Recognition of an acyl carrier protein by a minibinder

A serine at the start of a helix marks this site on the acyl carrier protein of Ignavigranum ruoffiae. In this protein family, it carries the phosphopantetheine arm that holds growing acyl chains.

The target sequence is MDGNQNIFMVIRQLLVDRFGLQEEDITPDLHLAEVGADSLDIIELVMEVESKYNIQFSDKQIAEIQTIGEVVNYIEELK

The 83-residue starting binder is PSEKEIYRARAEELHIEFIGLYRKLLRKRKKTTKDLTELFDMAKAIADLIAKIFGSDAEDEANVKELGNMVADFAAKLEAAMN

The predicted pose of the binder on its target:
């Protein structure tokens, strides 16, 4: 029932673990480019998410992603 | 359409193709020099398009900067993989 919040918390934790961010600084509006990750790290992060949820983002969707909320929305649509 | 709009559209297409090629490379167990050469050629094509856009005007600054960052990040990762 709380699938969207669960997804957001999973992605937030991945960002904390990978980039050392503070949980409180991670909001749906946070731009992935601003988290100190290079662009290739973001592609790798998305592939980790694909594996975890057994889904596939299109290459176009990955190119269009700018915020964490967009990632959550795509997962919700694809699962 | 203006020249800048054409270059921007081409850069966006190459960005999508680069993502696809990079993802395929990450899934392969054994990377080949052909795989790396394909990615390098694509990154160079994107850099050339960015230079054309930037030389004309700085209108789409955010999109151009994102593509430039991707190319720089790839060059760094390629350099590390070669060592």
């Amino acid at each position: 029932m709380d699938g969207n919040q669960n997804i957001f918390m999973v992605i937030r934790q991945l960002l904390v673990d990978r980039f050392g961010l503070q949980e409180e600084d991670i909001t749906p509006d946070l731009h992935l480019a601003e988290v100190g990750a290079d662009s290739l790290d973001i592609i790798e992060l998305v592939m980790e998410v694909e594996s975890k949820y057994n889904i596939q983002f299109s290459d176009k969707q990955i190119a269009e992603i700018q915020t964490i909320g967009e990632v959550v929305n795509y997962i919700e649509e694809l699962k | 359409p203006s020249e800048k709009e054409i270059y921007r559209a081409r850069a966006e297409e190459l960005h999508i193709e680069f993502i696809g090629l990079y993802r395929k490379l990450l899934r392969k167990r054994k990377k080949t020099t052909k795989d790396l050469t394909e990615l390098f050629d694509m990154a160079k094509a994107i850099a050339d398009l960015i230079a054309k856009i930037f030389g004309s005007d700085a209108e789409d600054e955010a999109n151009v900067k994102e593509l430039g960052n991707m190319v720089a990040d790839f060059a760094a990762k390629l350099e590390a993989a070669m060592n």

The serine is S39, and beside it the target's L40, I43, M47, I62 and A63 form a hydrophobic strip bordered by acidic D38, E44, E50 and D59. The binder lays its first helix along this strip, with its third helix near S39. All structures and effects on binding here come from computational prediction, and none is measured. Mutations are always in the binder, and each trial modifies the current lead, initially the starting design.

The first trial, R23->L/D73->A, is predicted to weaken binding greatly. Binder R23 ordinarily forms salt bridges with target E50 and D59 and a hydrogen bond to the backbone of target F57, none of which leucine can make. Alanine removes a negative charge near target D38, but also a hydrogen bond to the S39 backbone. The variant has no reliable placement, and either loss could matter.

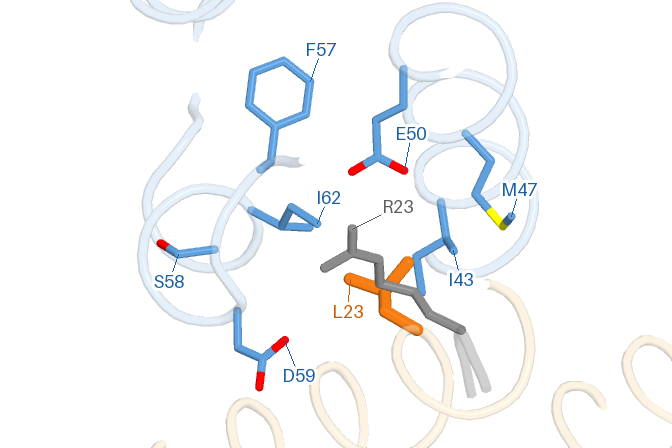
R23->L near target E50, F57 and D59, with the old side chain gray, the new one orange and target residues blue. Throughout, dashed lines are the polar contacts of just the one model drawn; the text goes by what most predictions agree on, which may be fewer bonds.

With Y22->F/K77->E, predicted affinity is lower, and the binding mode becomes uncertain. Phenylalanine lacks the hydroxyl that links binder Y22 to target E44. Glutamate reverses the charge that pairs binder K77 with target D41, so both mutations plausibly suit the acidic surface less well.

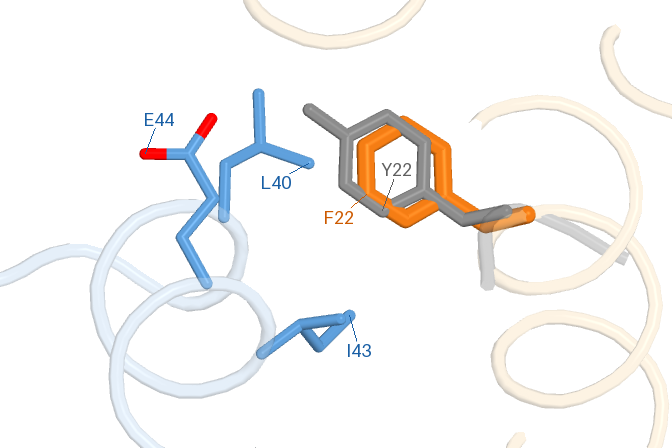
Y22->F beside target L40, I43 and E44.

Computed binding also goes down for I16->L/F18->I/N69->F/K77->F. Binder I16 rests against target D59 and K60, F18 and K77 against target L40, and N69 grazes target S39. No dependable complex emerges, but reshaped packing and the loss of the lysine's salt bridge may outweigh the added hydrophobicity.

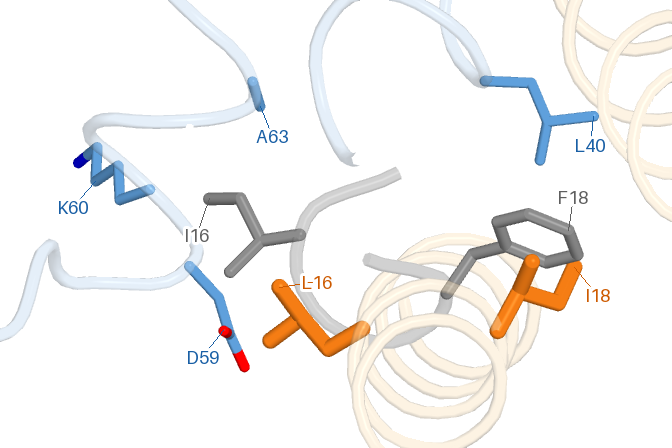
I16->L/F18->I with target L40, D59, K60 and A63.

I16->V/I19->E is expected to reduce affinity sharply. Binder I19 sits centrally among target I43, D59, I62 and A63. Glutamate there would bury a charge beside another carboxylate, a likelier problem than the shortening at position 16, although the new arrangement is unresolved.

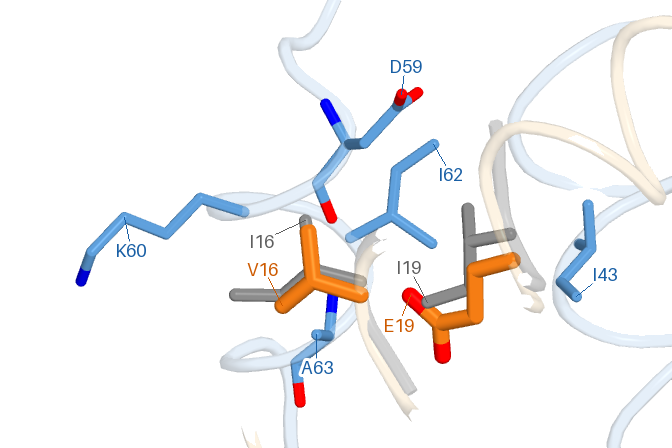
I16->V/I19->E laid onto the earlier pose, near target I43, D59, I62 and A63.

F18->Y/Y22->S/R23->L/L26->V is computed to be strongly unfavorable. These binder positions cover the target from L40 to M47. Serine and valine offer less surface, and leucine again forfeits the arginine's salt bridges, which may explain why the model finds no convincing fit.

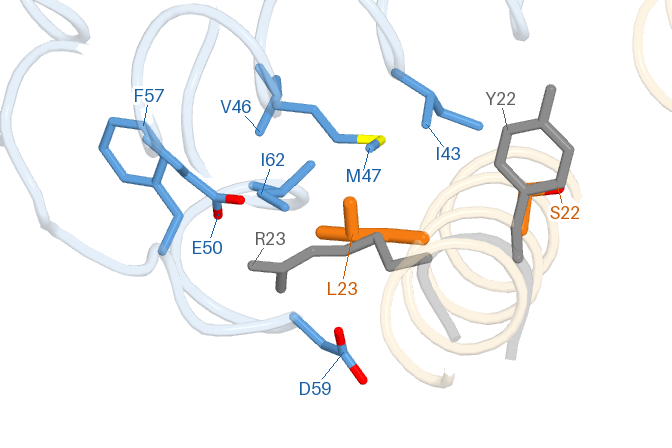
Y22->S/R23->L facing target I43, M47, E50 and D59.

K28->F/A47->E is predicted to strengthen binding greatly and becomes the current lead. Position 28 has no steady target contact before or after. Unlike alanine, binder E47 reaches from the second helix to target D38, S39 and L40 and hydrogen-bonds to the S39 backbone, while binder K44 gains a salt bridge with D38. A carboxylate suits the exposed backbone amides at the start of a helix, which may offset its closeness to D38. Binder R27 meanwhile loses its salt bridge with target E50.

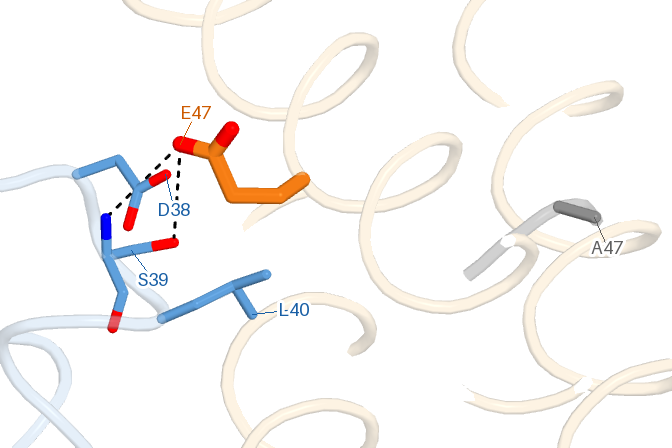
A47->E beside target D38, S39 and L40.

Predicted affinity is far lower with H15->F/K30->E, and the binder's position is left in doubt. Binder H15 touches target A63, whereas K30 has no steady partner. Swapping a positive charge for a negative one may be costly near an acidic target, but the contacts do not establish a cause.

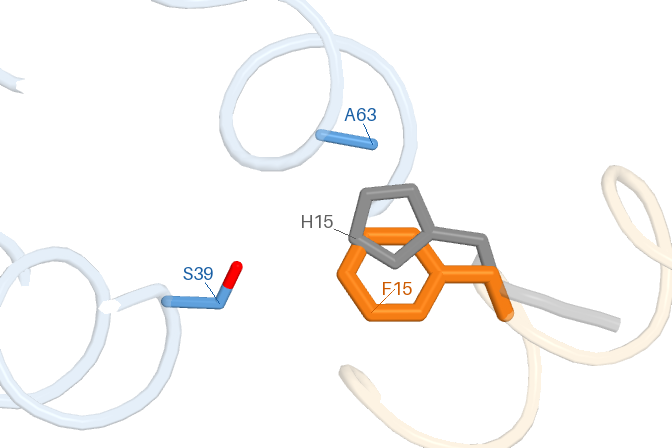
H15->F near target S39 and A63.

For I16->F/G20->D/Y22->R/L26->V, computed binding drops steeply and no trustworthy pose remains. Aspartate would add negative charge where binder G20 skims target D59, and arginine removes the ring that covers target L40 and I43. Packing changes at positions 16 and 26 could add to the cost.

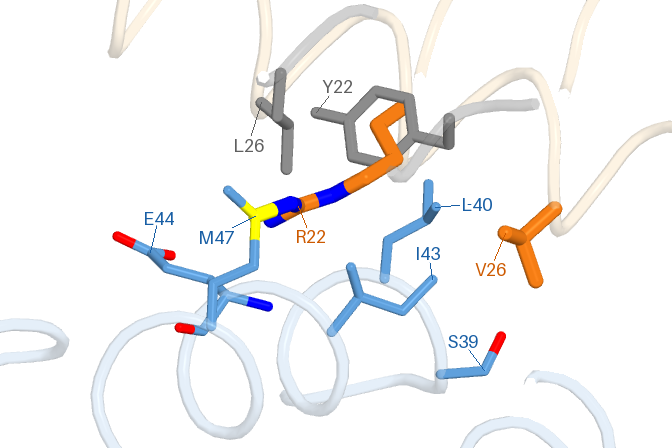
Y22->R/L26->V opposite target L40, I43, E44 and M47.

I16->Y/L26->M is expected to reduce affinity substantially. The tyrosine keeps contact with target K60 but trades D59 for A63, and the methionine retains target M47 while losing E44. Binder H15 also loses target A63, suggesting that the larger ring crowds this end of the interface.

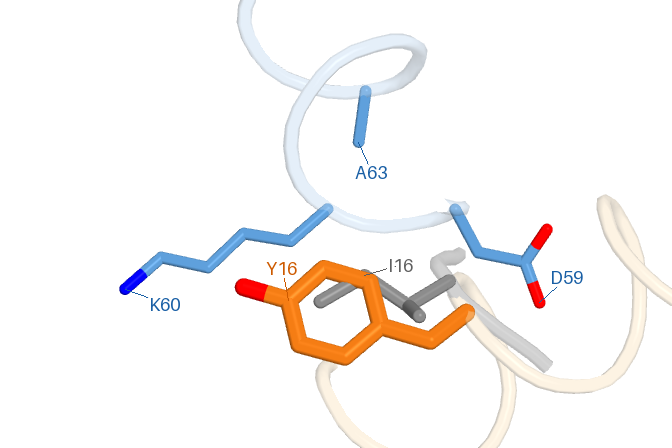
I16->Y among target D59, K60 and A63.

The trial Y22->H/L26->V/R27->N/K44->R is predicted to weaken binding. Histidine still covers target L40 and I43 but lacks the hydrogen bond to E44, and valine meets target I43 and M47. Position 27 remains marginal, and the new arginine preserves the salt bridge with target D38. Binder R29 now pairs with target E44, but binder F18 and E47 both leave L40, so the rearrangement appears to cost more than it returns.

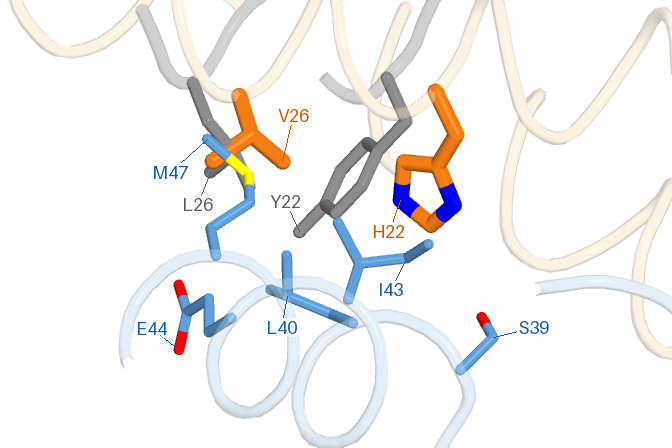
Y22->H/L26->V along target L40, I43, E44 and M47.

I16->N/R27->W is computed to be highly unfavorable. Asparagine only brushes target D59 and K60, where isoleucine fits closely, and tryptophan engages target M47 no better than arginine does. Binder E47 also loses its hydrogen bond to target S39. Poorer nonpolar packing at position 16 is a reasonable suspect.

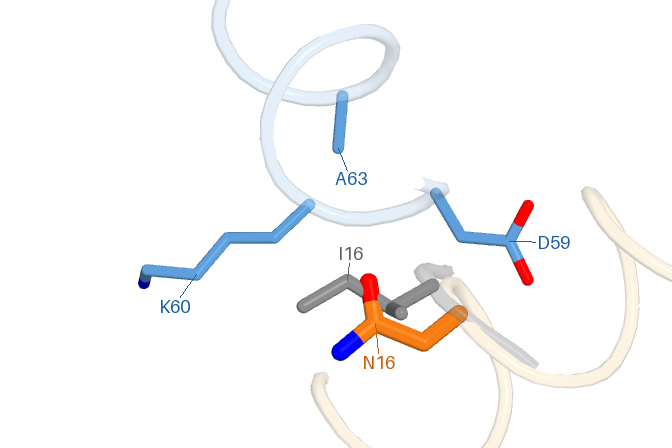
I16->N near target D59, K60 and A63.

F18->L/K44->L lowers predicted affinity. Leucine at 18 no longer reaches target L40, and leucine at 44 cannot form the salt bridge with target D38. Binder Y22 and L26 find new contacts, but Y22 loses its hydrogen bond to target E44 and binder R23 withdraws from target M47 and I62.

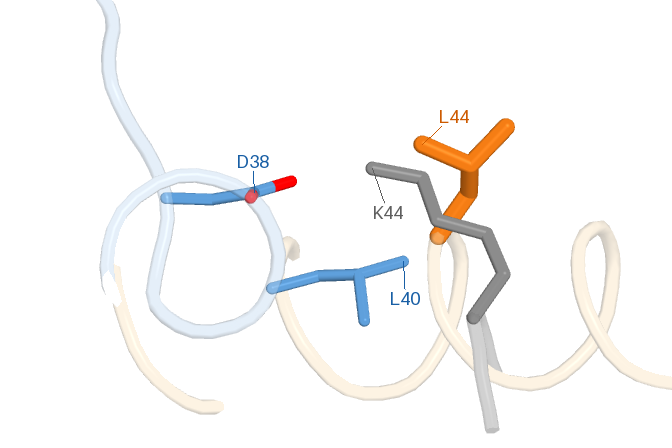
K44->L beside target D38 and L40.

Computed binding falls a long way with I19->M/R23->M/R27->Q/E47->D, leaving no credible complex to inspect. The methionines replace the binder's central branched side chain and the arginine that pairs with target E50 and D59. Glutamine removes another positive charge, and aspartate may be too short to reach the backbone of target S39.

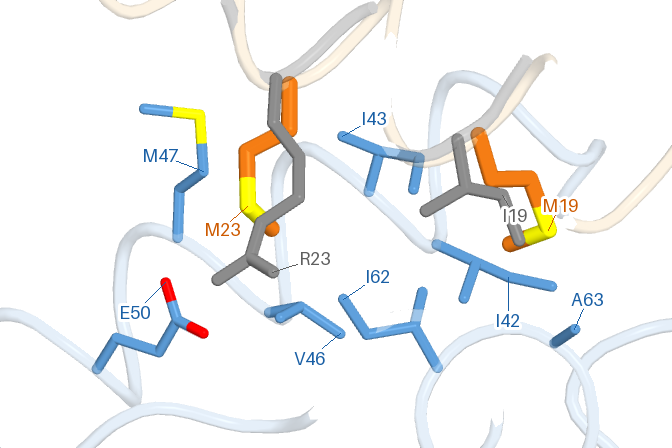
I19->M/R23->M facing target I43, M47, E50 and I62.

F18->R/Y22->R/L26->N/A43->I is predicted to weaken binding severely. Three side chains covering target L40, I43 and M47 become charged or polar, while isoleucine adds bulk near L40. The pose is unreliable, but the result suggests that positive charge cannot substitute for covering the hydrophobic strip.

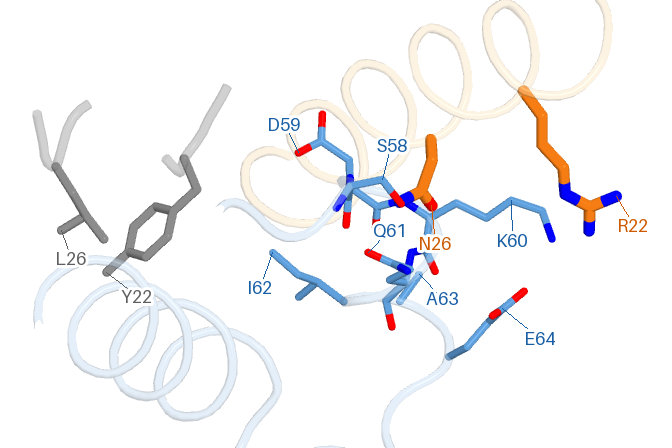
Y22->R/L26->N laid onto the earlier pose, with target residues S58 through E64.

Predicted affinity is lower for I16->V/Y22->F. Valine still meets target D59 and K60, and phenylalanine still covers target L40 and I43, but the hydrogen bond to E44 is gone. With the second trial, this points toward a useful role for the tyrosine hydroxyl, though neither trial isolates it.

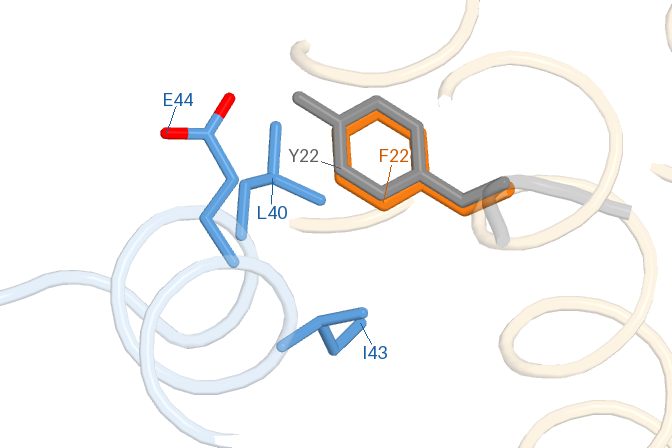
Y22->F with target L40, I43 and E44.

I16->M/F18->N/K44->P/E47->Q is expected to reduce affinity markedly, and the binder cannot be placed with confidence. Asparagine removes a nonpolar partner of target L40. Proline eliminates the salt bridge with target D38 and may distort the binder's second helix, so the milder mutations at 16 and 47 cannot be judged here.

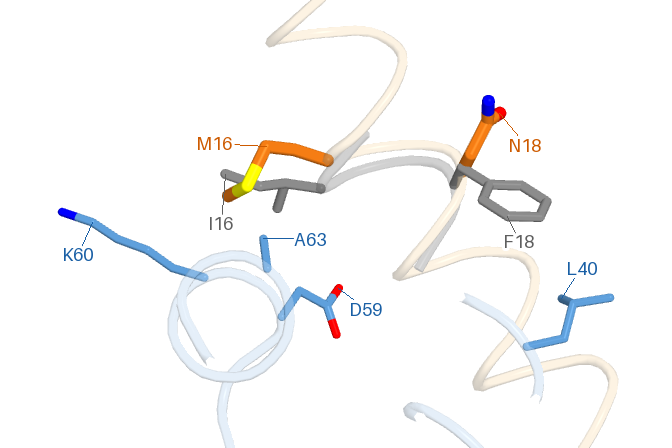
I16->M/F18->N near target L40, D59, K60 and A63.

H15->F/K31->E/E59->N/D60->I is expected to enhance affinity, and all four mutations enter the current lead. Binder F15 keeps histidine's contact with target A63 and adds one with S39, while the other three positions make no steady target contact in either form. The ring may contribute, but since H15->F also appears in the unfavorable seventh trial, context evidently matters.

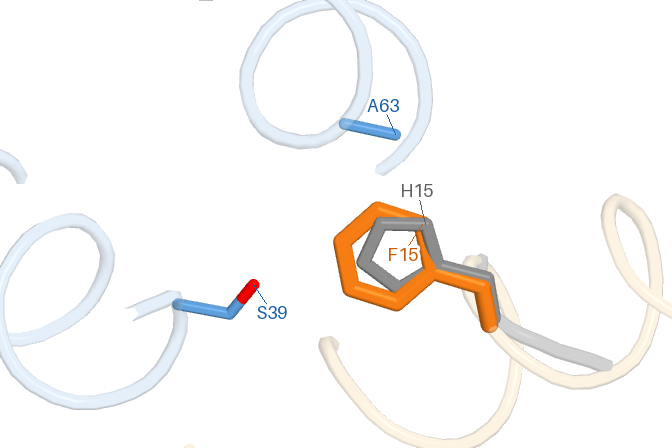
H15->F between target S39 and A63.

F15->H/F28->K/E47->A/I60->D leaves computed binding about the same, and the current lead stays. Histidine gives up target S39, alanine touches only target L40, and positions 28 and 60 remain out of contact. Neither binder F15 nor E47 therefore seems essential. This variant differs from the start only by K31->E/E59->N, both without steady target contacts, so the contacts leave its predicted advantage over the start unexplained.

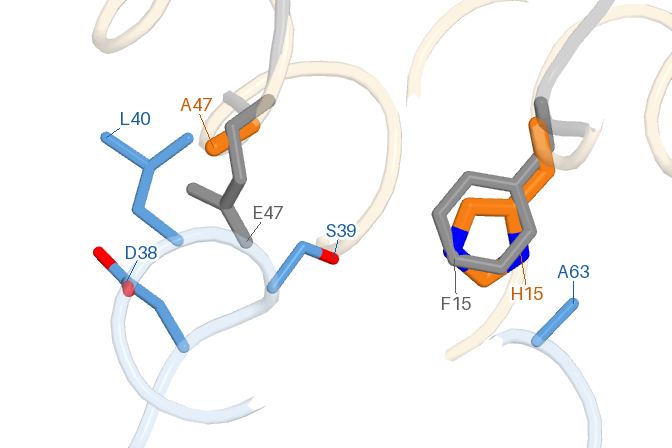
F15->H/E47->A with target D38, S39, L40 and A63.

I16->M/E47->Q is computed to be unfavorable. Methionine retains target K60 but loses D59. Glutamine still touches target D38, S39 and L40 and relieves the charge repulsion, yet it lacks the backbone hydrogen bond. Because alanine at 47 is tolerated in the preceding trial, the loss of binder I16 may matter more.

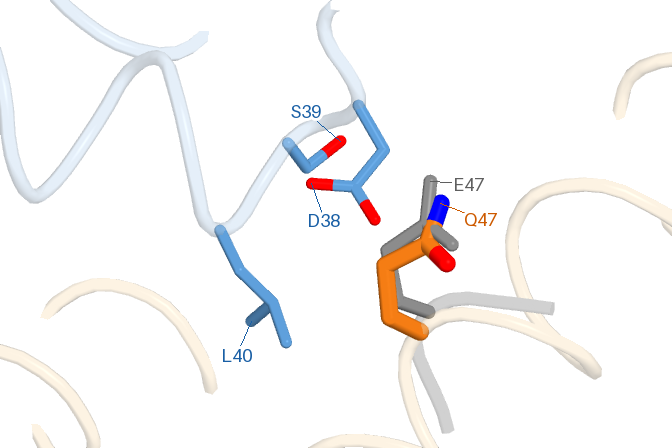
E47->Q beside target D38, S39 and L40.

The best design overall comes from the seventeenth trial and carries H15->F/K28->F/K31->E/A47->E/E59->N/D60->I. Its modelled interface is confident, and its predicted affinity is far higher than that of the starting binder.

Its sequence is PSEKEIYRARAEELFIEFIGLYRKLLRFRKETTKDLTELFDMAKAIEDLIAKIFGSDANIEANVKELGNMVADFAAKLEAAMN

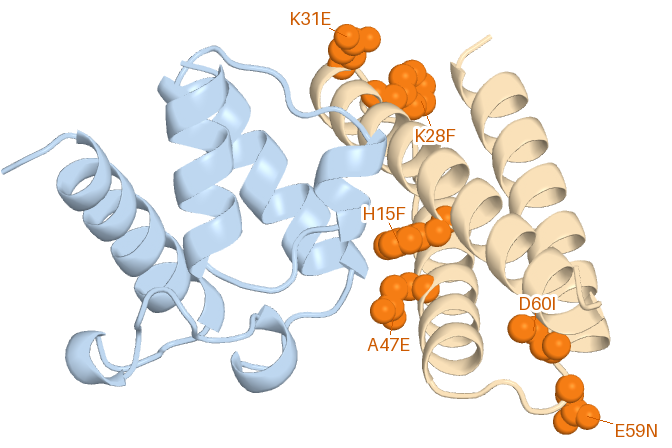
The final complex, with the target pale blue, the binder pale orange and side chains that differ from the start as orange spheres.

The predictions favor a nonpolar binder face with a few well-placed polar groups, although no mutation is tested alone. On the first helix, they favor isoleucine at 16 against target D59 and K60, isoleucine at 19 among target I43, I62 and A63, phenylalanine at 18 over target L40, and leucine at 26 against target M47. Tyrosine at 22 combines packing with a hydrogen bond to target E44, and arginine at 23 links target E50, D59 and the F57 backbone.

On the second helix, a positive side chain at 44 complements target D38. Glutamate at 47 and phenylalanine at 15 fit around target S39 but appear dispensable. The predictions argue against removing R23, reshaping I16, dropping the Y22 hydroxyl, putting acids at 19 or 20, and exchanging the binder's nonpolar cover of the strip for small or charged side chains.